# An antibody Fv against a MoaD/ThiS family protein

The binder covered a surface of charged helices flanked by partly hydrophobic loops on its target, a MoaD/ThiS family protein from a Gammaproteobacteria bacterium. All structures and binding effects here were model predictions, and experiments might show otherwise.

Target sequence: MARVFIPDHLASVTDNVREVEVMASTFRELVQKLDERFPGAAEAIMGKVAVAIDGDIIHDPFLDPLEADSEVHFLHRIEGG

Starting Fv: VH: EVQLVQSGAEVKKPGASVKVSCKASGYNFDYLFLYWVRQAPGQGLEWIGEIFPLYSHTNFNEKFKSRATLTVDTSTSTAYLELSSLRSEDTAVYYCARLFSEPYWGQGTLVTVSS VL: DIQMTQSPSSLSASVGDRVTITCKASQNIDDYLAWFQQKPGKAPKGLIRSASYLQSGVPSRFSGSGSGTDFTLTISSLQPEDFATYYCQQFDNDRVTFGQGTKVEIK

Numbering is sequential along each chain. Binder residues are marked VH or VL, and unmarked residues belong to the target. Each mutant was built on the best design so far, called the baseline.

## The helical face and its edges

The first mutant changed VH Phe33 to Val, VH Tyr35 to Asn, VL Arg49 to Leu and VL Phe91 to Gly. VH Phe33 had rested on Arg28, Met46 and Phe62, and VL Phe91 on Arg28, Glu29 and Gln32. VH Tyr35 had hydrogen-bonded to Arg28, and VL Arg49 to the Glu36 backbone. For predicted binding, the set was highly detrimental. No reliable pose emerged, perhaps because three rings around Arg28 vanished together.

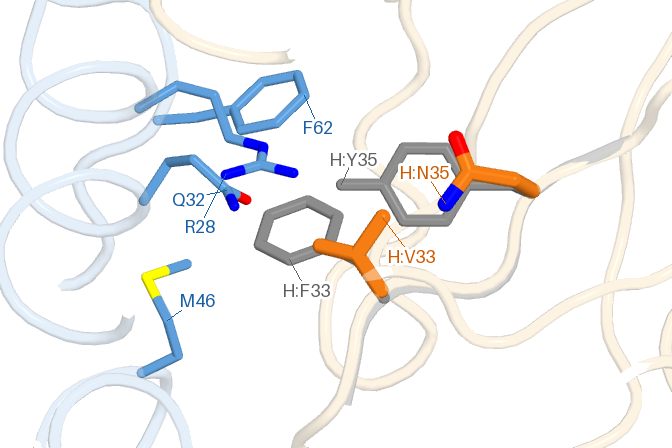
VH Phe33 to Val and VH Tyr35 to Asn are overlaid on the earlier pose near Arg28, Met46 and Phe62, with old side chains gray, new ones orange and target residues blue. Here and below, any dashes link polar atoms that lie close in one sampled model; some don't hold up in repeat predictions, and the text doesn't count them.

Next came VH Tyr31 to Trp, VH Leu99 to Ala, VH Ser101 to Thr and VL Phe91 to Glu. VH Tyr31 had lain against Gly47 and Lys48, VH Leu99 had grazed Gln32, and VH Ser101 had hydrogen-bonded to Asp35 and touched Pro39. The changes sharply lowered predicted affinity. The binder could not be placed confidently, and a new carboxylate near Glu29 was one possible cause.

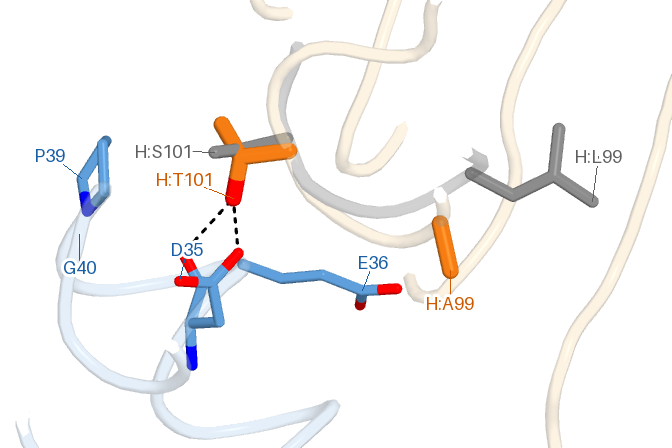
VH Ser101 to Thr and VH Leu99 to Ala are shown with Asp35, Glu36 and Pro39.

In CDR-H3, VH Phe100, which contacted Gln32, Asp35 and Ala42, was changed to Leu. Introducing it increased predicted affinity, and this mutant became the baseline. Leucine kept Asp35 and Ala42 but released Gln32, suggesting that a smaller hydrophobic group fitted this polar spot more easily.

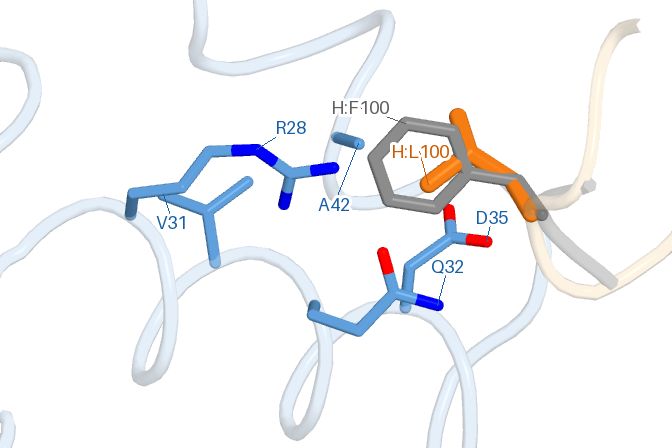
VH Phe100 to Leu is shown with Gln32, Asp35 and Ala42.

VH Asn59, beside Phe62 and Leu63, was then changed to Tyr. Judged against the baseline, it conferred diminished predicted binding. The ring added contact with Arg28, but Arg28 lost its hydrogen bond to VH Tyr35 and its packing with VL Phe91. With these neighbours, the rearrangement apparently cost more than it gained.

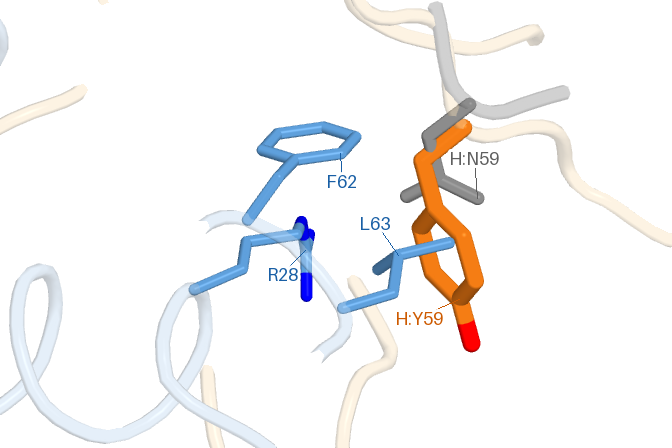
VH Asn59 to Tyr is shown with Arg28, Phe62 and Leu63.

Another mutant combined VH Leu54 to Ala, VH Leu100 to Gly and VL Arg49 to Lys. VH Leu54 had only brushed Gly47, VH Leu100 had covered Asp35 and Ala42, and VL Arg49 had reached Pro39 and the Glu36 backbone. Computationally, it bound far less favorably than the baseline. Its pose was uncertain, plausibly because glycine offered no packing and lysine could not reproduce arginine's hydrogen bonding.

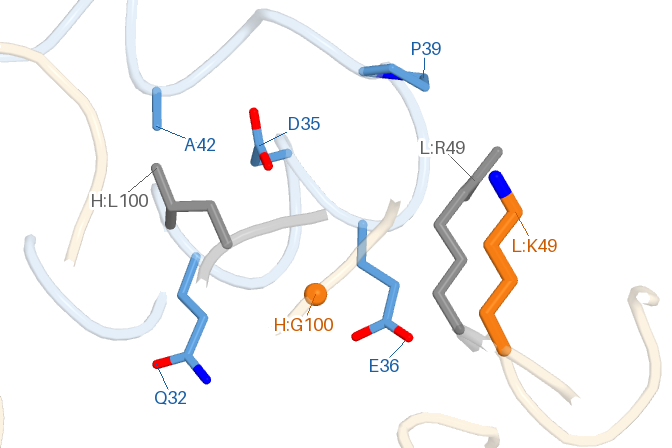
VH Leu100 to Gly and VL Arg49 to Lys are shown with Asp35, Glu36, Pro39 and Ala42.

VH Tyr31 to Val, VH Leu32 to Thr, VH Leu99 to Ile and VL Tyr32 to Val followed. The old residues had touched, respectively, Gly47 and Lys48, Glu43, Gln32 (faintly), and Lys33 and Glu36. The combination was predicted to be very harmful to binding. The three VH replacements made faint contact or none, and VL Val32 kept only Lys33, so these branched side chains probably lacked reach.

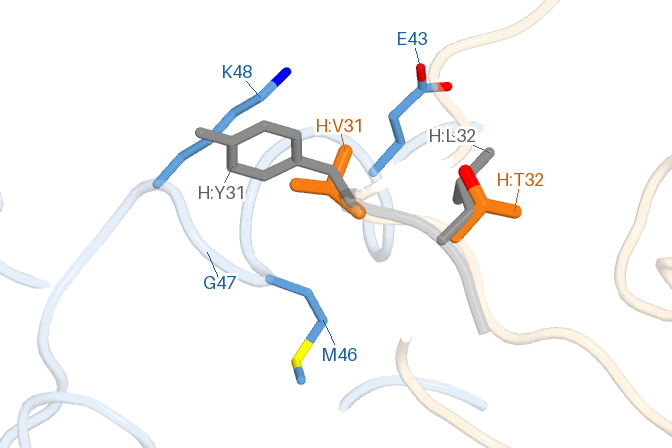
VH Tyr31 to Val and VH Leu32 to Thr are shown with Glu43, Gly47 and Lys48.

## Around Phe62 and Arg28

VH His57, which touched Phe62 and hydrogen-bonded to the Asp60 backbone, was changed to Ser. This greatly lowered predicted affinity. Serine retained Phe62 but not the bond. VH Tyr55 also lost its bond to Arg77, VH Phe33 left Met46 and VH Asn59 left Phe62, suggesting a wider loosening in this setting.

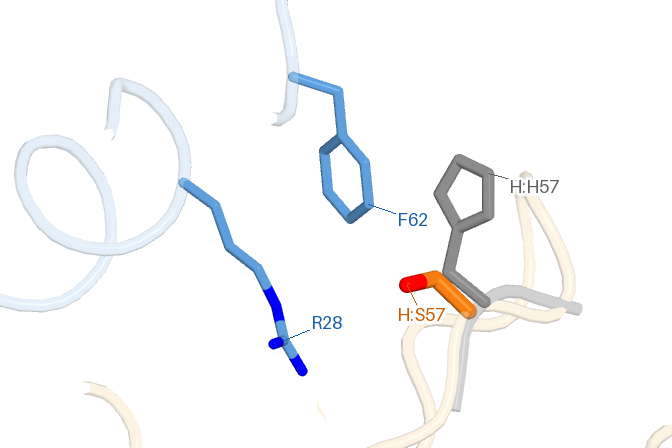
VH His57 to Ser is shown near Arg28 and Phe62, with the old binder overlaid on the new pose.

VH Phe33, spanning Arg28, Met46 and Phe62, was changed to Thr. Introducing it decreased predicted affinity. Threonine hydrogen-bonded to Arg28, but gave up the ring's packing and coincided with loss of the bond between VH Tyr35 and Arg28. One polar contact seemed a poor substitute for broad hydrophobic cover.

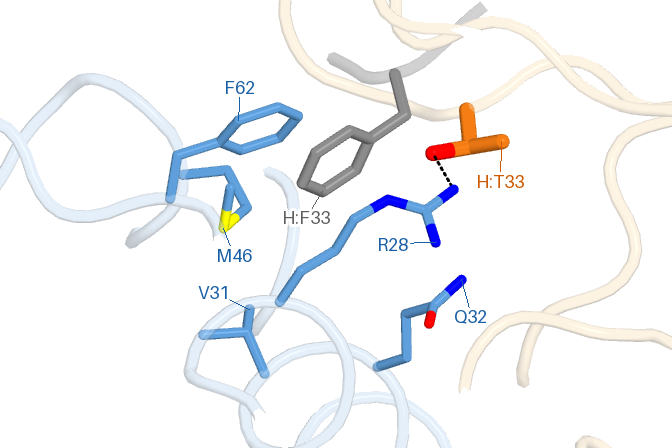
VH Phe33 to Thr is shown with Arg28, Met46 and Phe62.

VH His57 to Ser returned alongside VH Asn28 to Asp and VL Ser50 to Thr. VH Asn28 had grazed Glu43, and VL Ser50 had hydrogen-bonded to the side chain and backbone of Glu36. The trio conferred improved predicted binding and became the baseline. VH Asp28 and VL Thr50 made only slight contact, and VH Ser57 again kept only Phe62. However, VH Leu32 gained Ala42, VH Phe33 gained Val31 and VH Phe52 gained Phe62. Tighter packing may have helped, though the contacts did not explain why serine fared so differently in company.

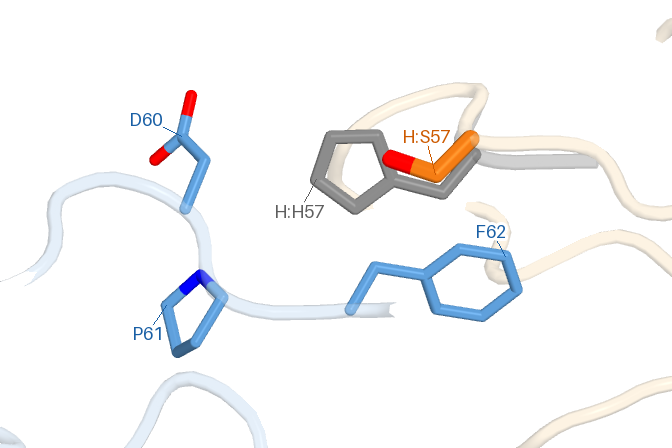
VH His57 to Ser is shown with Asp60, Pro61 and Phe62.

One CDR-H2 mutant carried VH Phe52 to Tyr, VH Tyr55 to Ser, VH Ser57 to Thr and VH Asn59 to Glu. Together, the old residues had covered Met46 and the stretch from Asp60 to Leu63. In the model, it bound much less favorably than the baseline. VH Tyr52 and VH Thr57 preserved their predecessors' contacts, whereas VH Ser55 hardly reached Phe62 and VH Glu59 disengaged. Thinner cover of this loop was the likely cost.

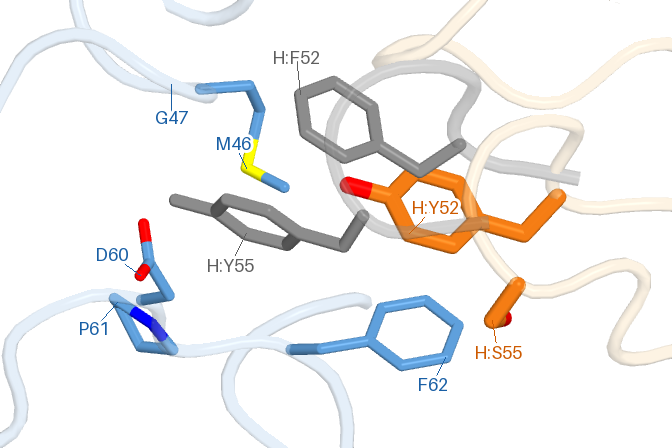
VH Phe52 to Tyr and VH Tyr55 to Ser are shown with Met46, Asp60, Pro61 and Phe62.

## Charged helices and the VL contacts

VH Leu32 to Asp, VH Glu50 to Phe and VL Tyr32 to Asp were tested together. VH Leu32 had touched Ala42 and Glu43, and VH Glu50 had formed a salt bridge with Arg28. VL Tyr32 had lain on Lys33 and Glu36 while hydrogen-bonding to Arg37. For predicted binding, the set was severely detrimental. No dependable pose remained, consistent with removing the salt bridge and placing acids near Glu43 and Glu36.

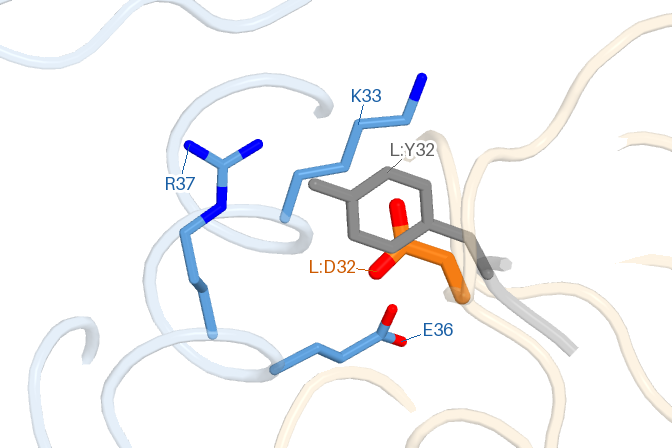
VL Tyr32 to Asp is overlaid on the earlier pose beside Lys33, Glu36 and Arg37.

The next mutant carried VH Glu50 to Gln, VH Tyr55 to Val, VL Tyr32 to Trp and VL Asp94 to Tyr. VH Tyr55 had rested on Asp60 and Pro61. VL Asp94 had hydrogen-bonded to Thr26 and the Glu29 backbone, close to that residue's negative charge. Predicted affinity fell far below the baseline. The pose was again unresolved, possibly because glutamine lacked the charge to pair with Arg28 or the larger rings crowded the interface.

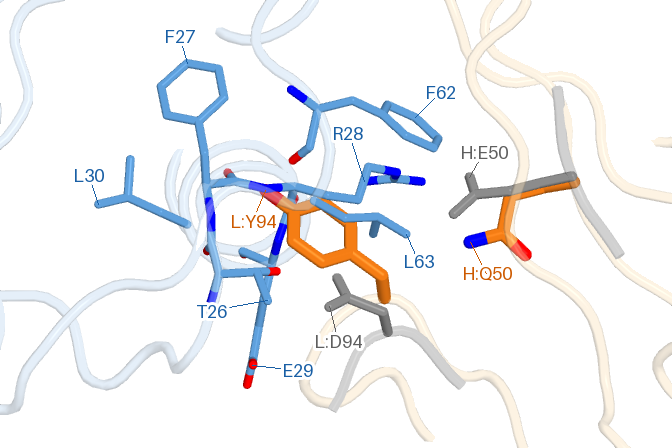
VL Asp94 to Tyr and VH Glu50 to Gln are overlaid on the earlier pose near Thr26, Arg28 and Glu29.

VH Tyr31 to Leu, VH Leu99 to Gly, VL Tyr32 to Phe and VL Asn93 to Leu came next. Besides the tyrosine contacts already described, the VH Leu99 backbone had hydrogen-bonded to Gln32, and VL Asn93 to Ser25. Introducing these changes markedly decreased predicted affinity. VH Leu31 held Lys48 but not Gly47, and the bonds to Gln32, Arg37 and Ser25 disappeared. Several small losses probably added up.

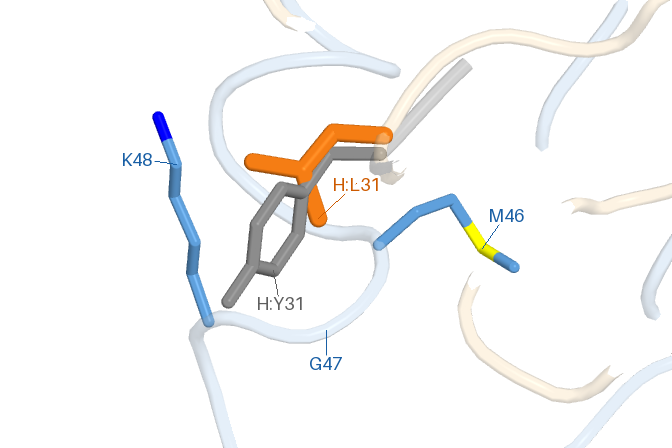
VH Tyr31 to Leu is shown with Met46, Gly47 and Lys48.

VH Asn59 to Tyr was then joined by VH Leu32 to Asn, VL Phe91 to His and VL Asp94 to Gly. VH Leu32 had faced Ala42 and Glu43, VL Phe91 had lain on Arg28, Glu29 and Gln32, and VL Asp94 had sat by Thr26 and Glu29. The set conferred improved predicted binding and became the baseline. VH Asn32 hydrogen-bonded to Glu43, VL His91 to Gln32 and Glu36, and the VL Gly94 backbone to Arg28, while VH Tyr59 packed against Arg28 and Leu63. New polar partners and less repulsion near Glu29 may have made the tyrosine acceptable, but no single change could be credited.

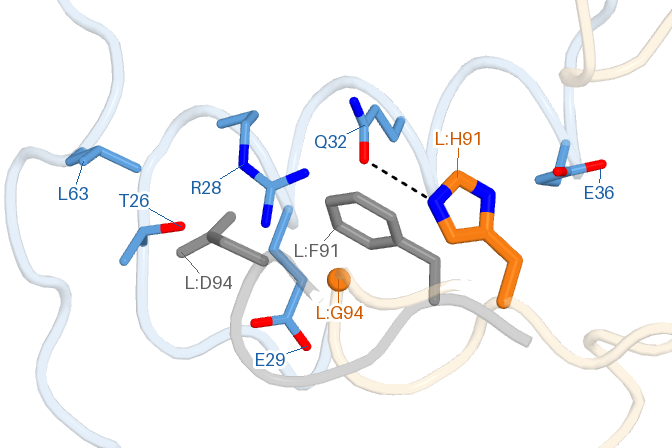
VL Asp94 to Gly and VL Phe91 to His are shown with Arg28, Glu29, Gln32 and Glu36.

A further mutant combined VH Thr58 to Ile, VH Tyr59 to Ile, VL Tyr32 to Val and VL Thr50 to Asp. VH Thr58 had skimmed Phe62, VH Tyr59 had covered Arg28 and Leu63, and both VL residues had touched Glu36. Computationally, it bound far less favorably than the baseline. No trustworthy pose was found, perhaps because two rings were lost and an acid now faced Glu36.

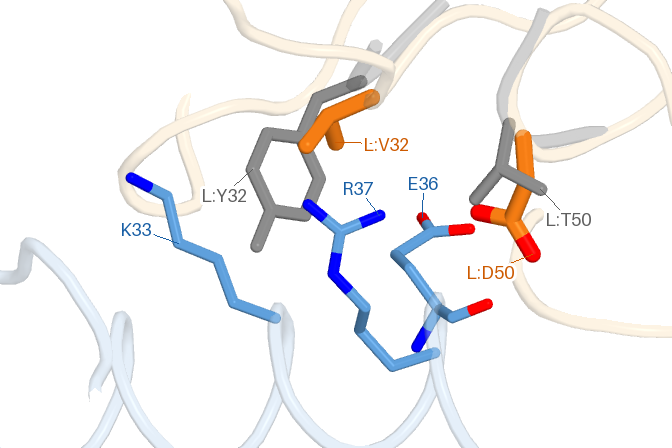
VL Tyr32 to Val and VL Thr50 to Asp are overlaid on the earlier pose near Lys33, Glu36 and Arg37.

The framework residue VL Arg49, which touched Pro39 and hydrogen-bonded to the Glu36 backbone, was changed to Thr. This alone was highly detrimental to predicted binding. Threonine made no stable contact and the binder adopted a different pose, suggesting that the long arginine had anchored this edge.

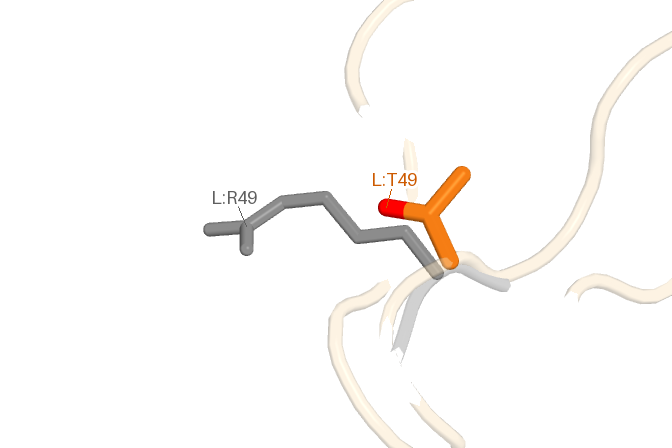
VL Arg49 to Thr is shown with the old binder overlaid on the new pose, with no target residue near enough to draw.

## The resulting interface

The best design carried VH Asp28, Asn32, Ser57, Tyr59 and Leu100, with VL Thr50, His91 and Gly94. It was predicted to bind far better than the starting Fv, with a confidently modelled interface.

Best design: VH: EVQLVQSGAEVKKPGASVKVSCKASGYDFDYNFLYWVRQAPGQGLEWIGEIFPLYSSTYFNEKFKSRATLTVDTSTSTAYLELSSLRSEDTAVYYCARLLSEPYWGQGTLVTVSS VL: DIQMTQSPSSLSASVGDRVTITCKASQNIDDYLAWFQQKPGKAPKGLIRTASYLQSGVPSRFSGSGSGTDFTLTISSLQPEDFATYYCQQHDNGRVTFGQGTKVEIK

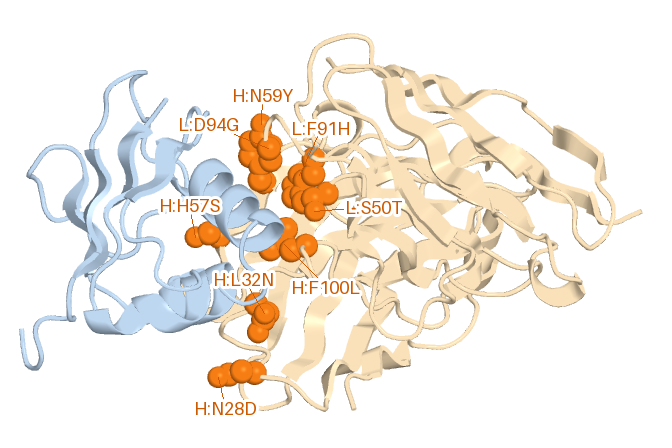
The final complex is shown with the target pale blue, the binder pale orange and side chains that differ from the start as orange spheres.

Single changes gave the clearest guidance. The predictions favored an aromatic ring at VH 33 across Arg28, Met46 and Phe62, leucine over phenylalanine at VH 100, and arginine at VL 49 against Glu36 and Pro39.

Combined changes suggested, less firmly, keeping VH Glu50 paired with Arg28, VH Ser101 bonded to Asp35, and tyrosines at VH 31, VH 55 and VL 32. They also favored neutral hydrogen-bonding side chains at VH 32 and VL 91, and glycine at VL 94. VH Ser57 and VH Tyr59 were favored only in combination. The predictions generally argued against shrinking the contacting tyrosines, removing the charge that met Arg28, or placing acids directly against Glu29, Glu36 or Glu43, although the peripheral VH Asp28 was tolerated near Glu43.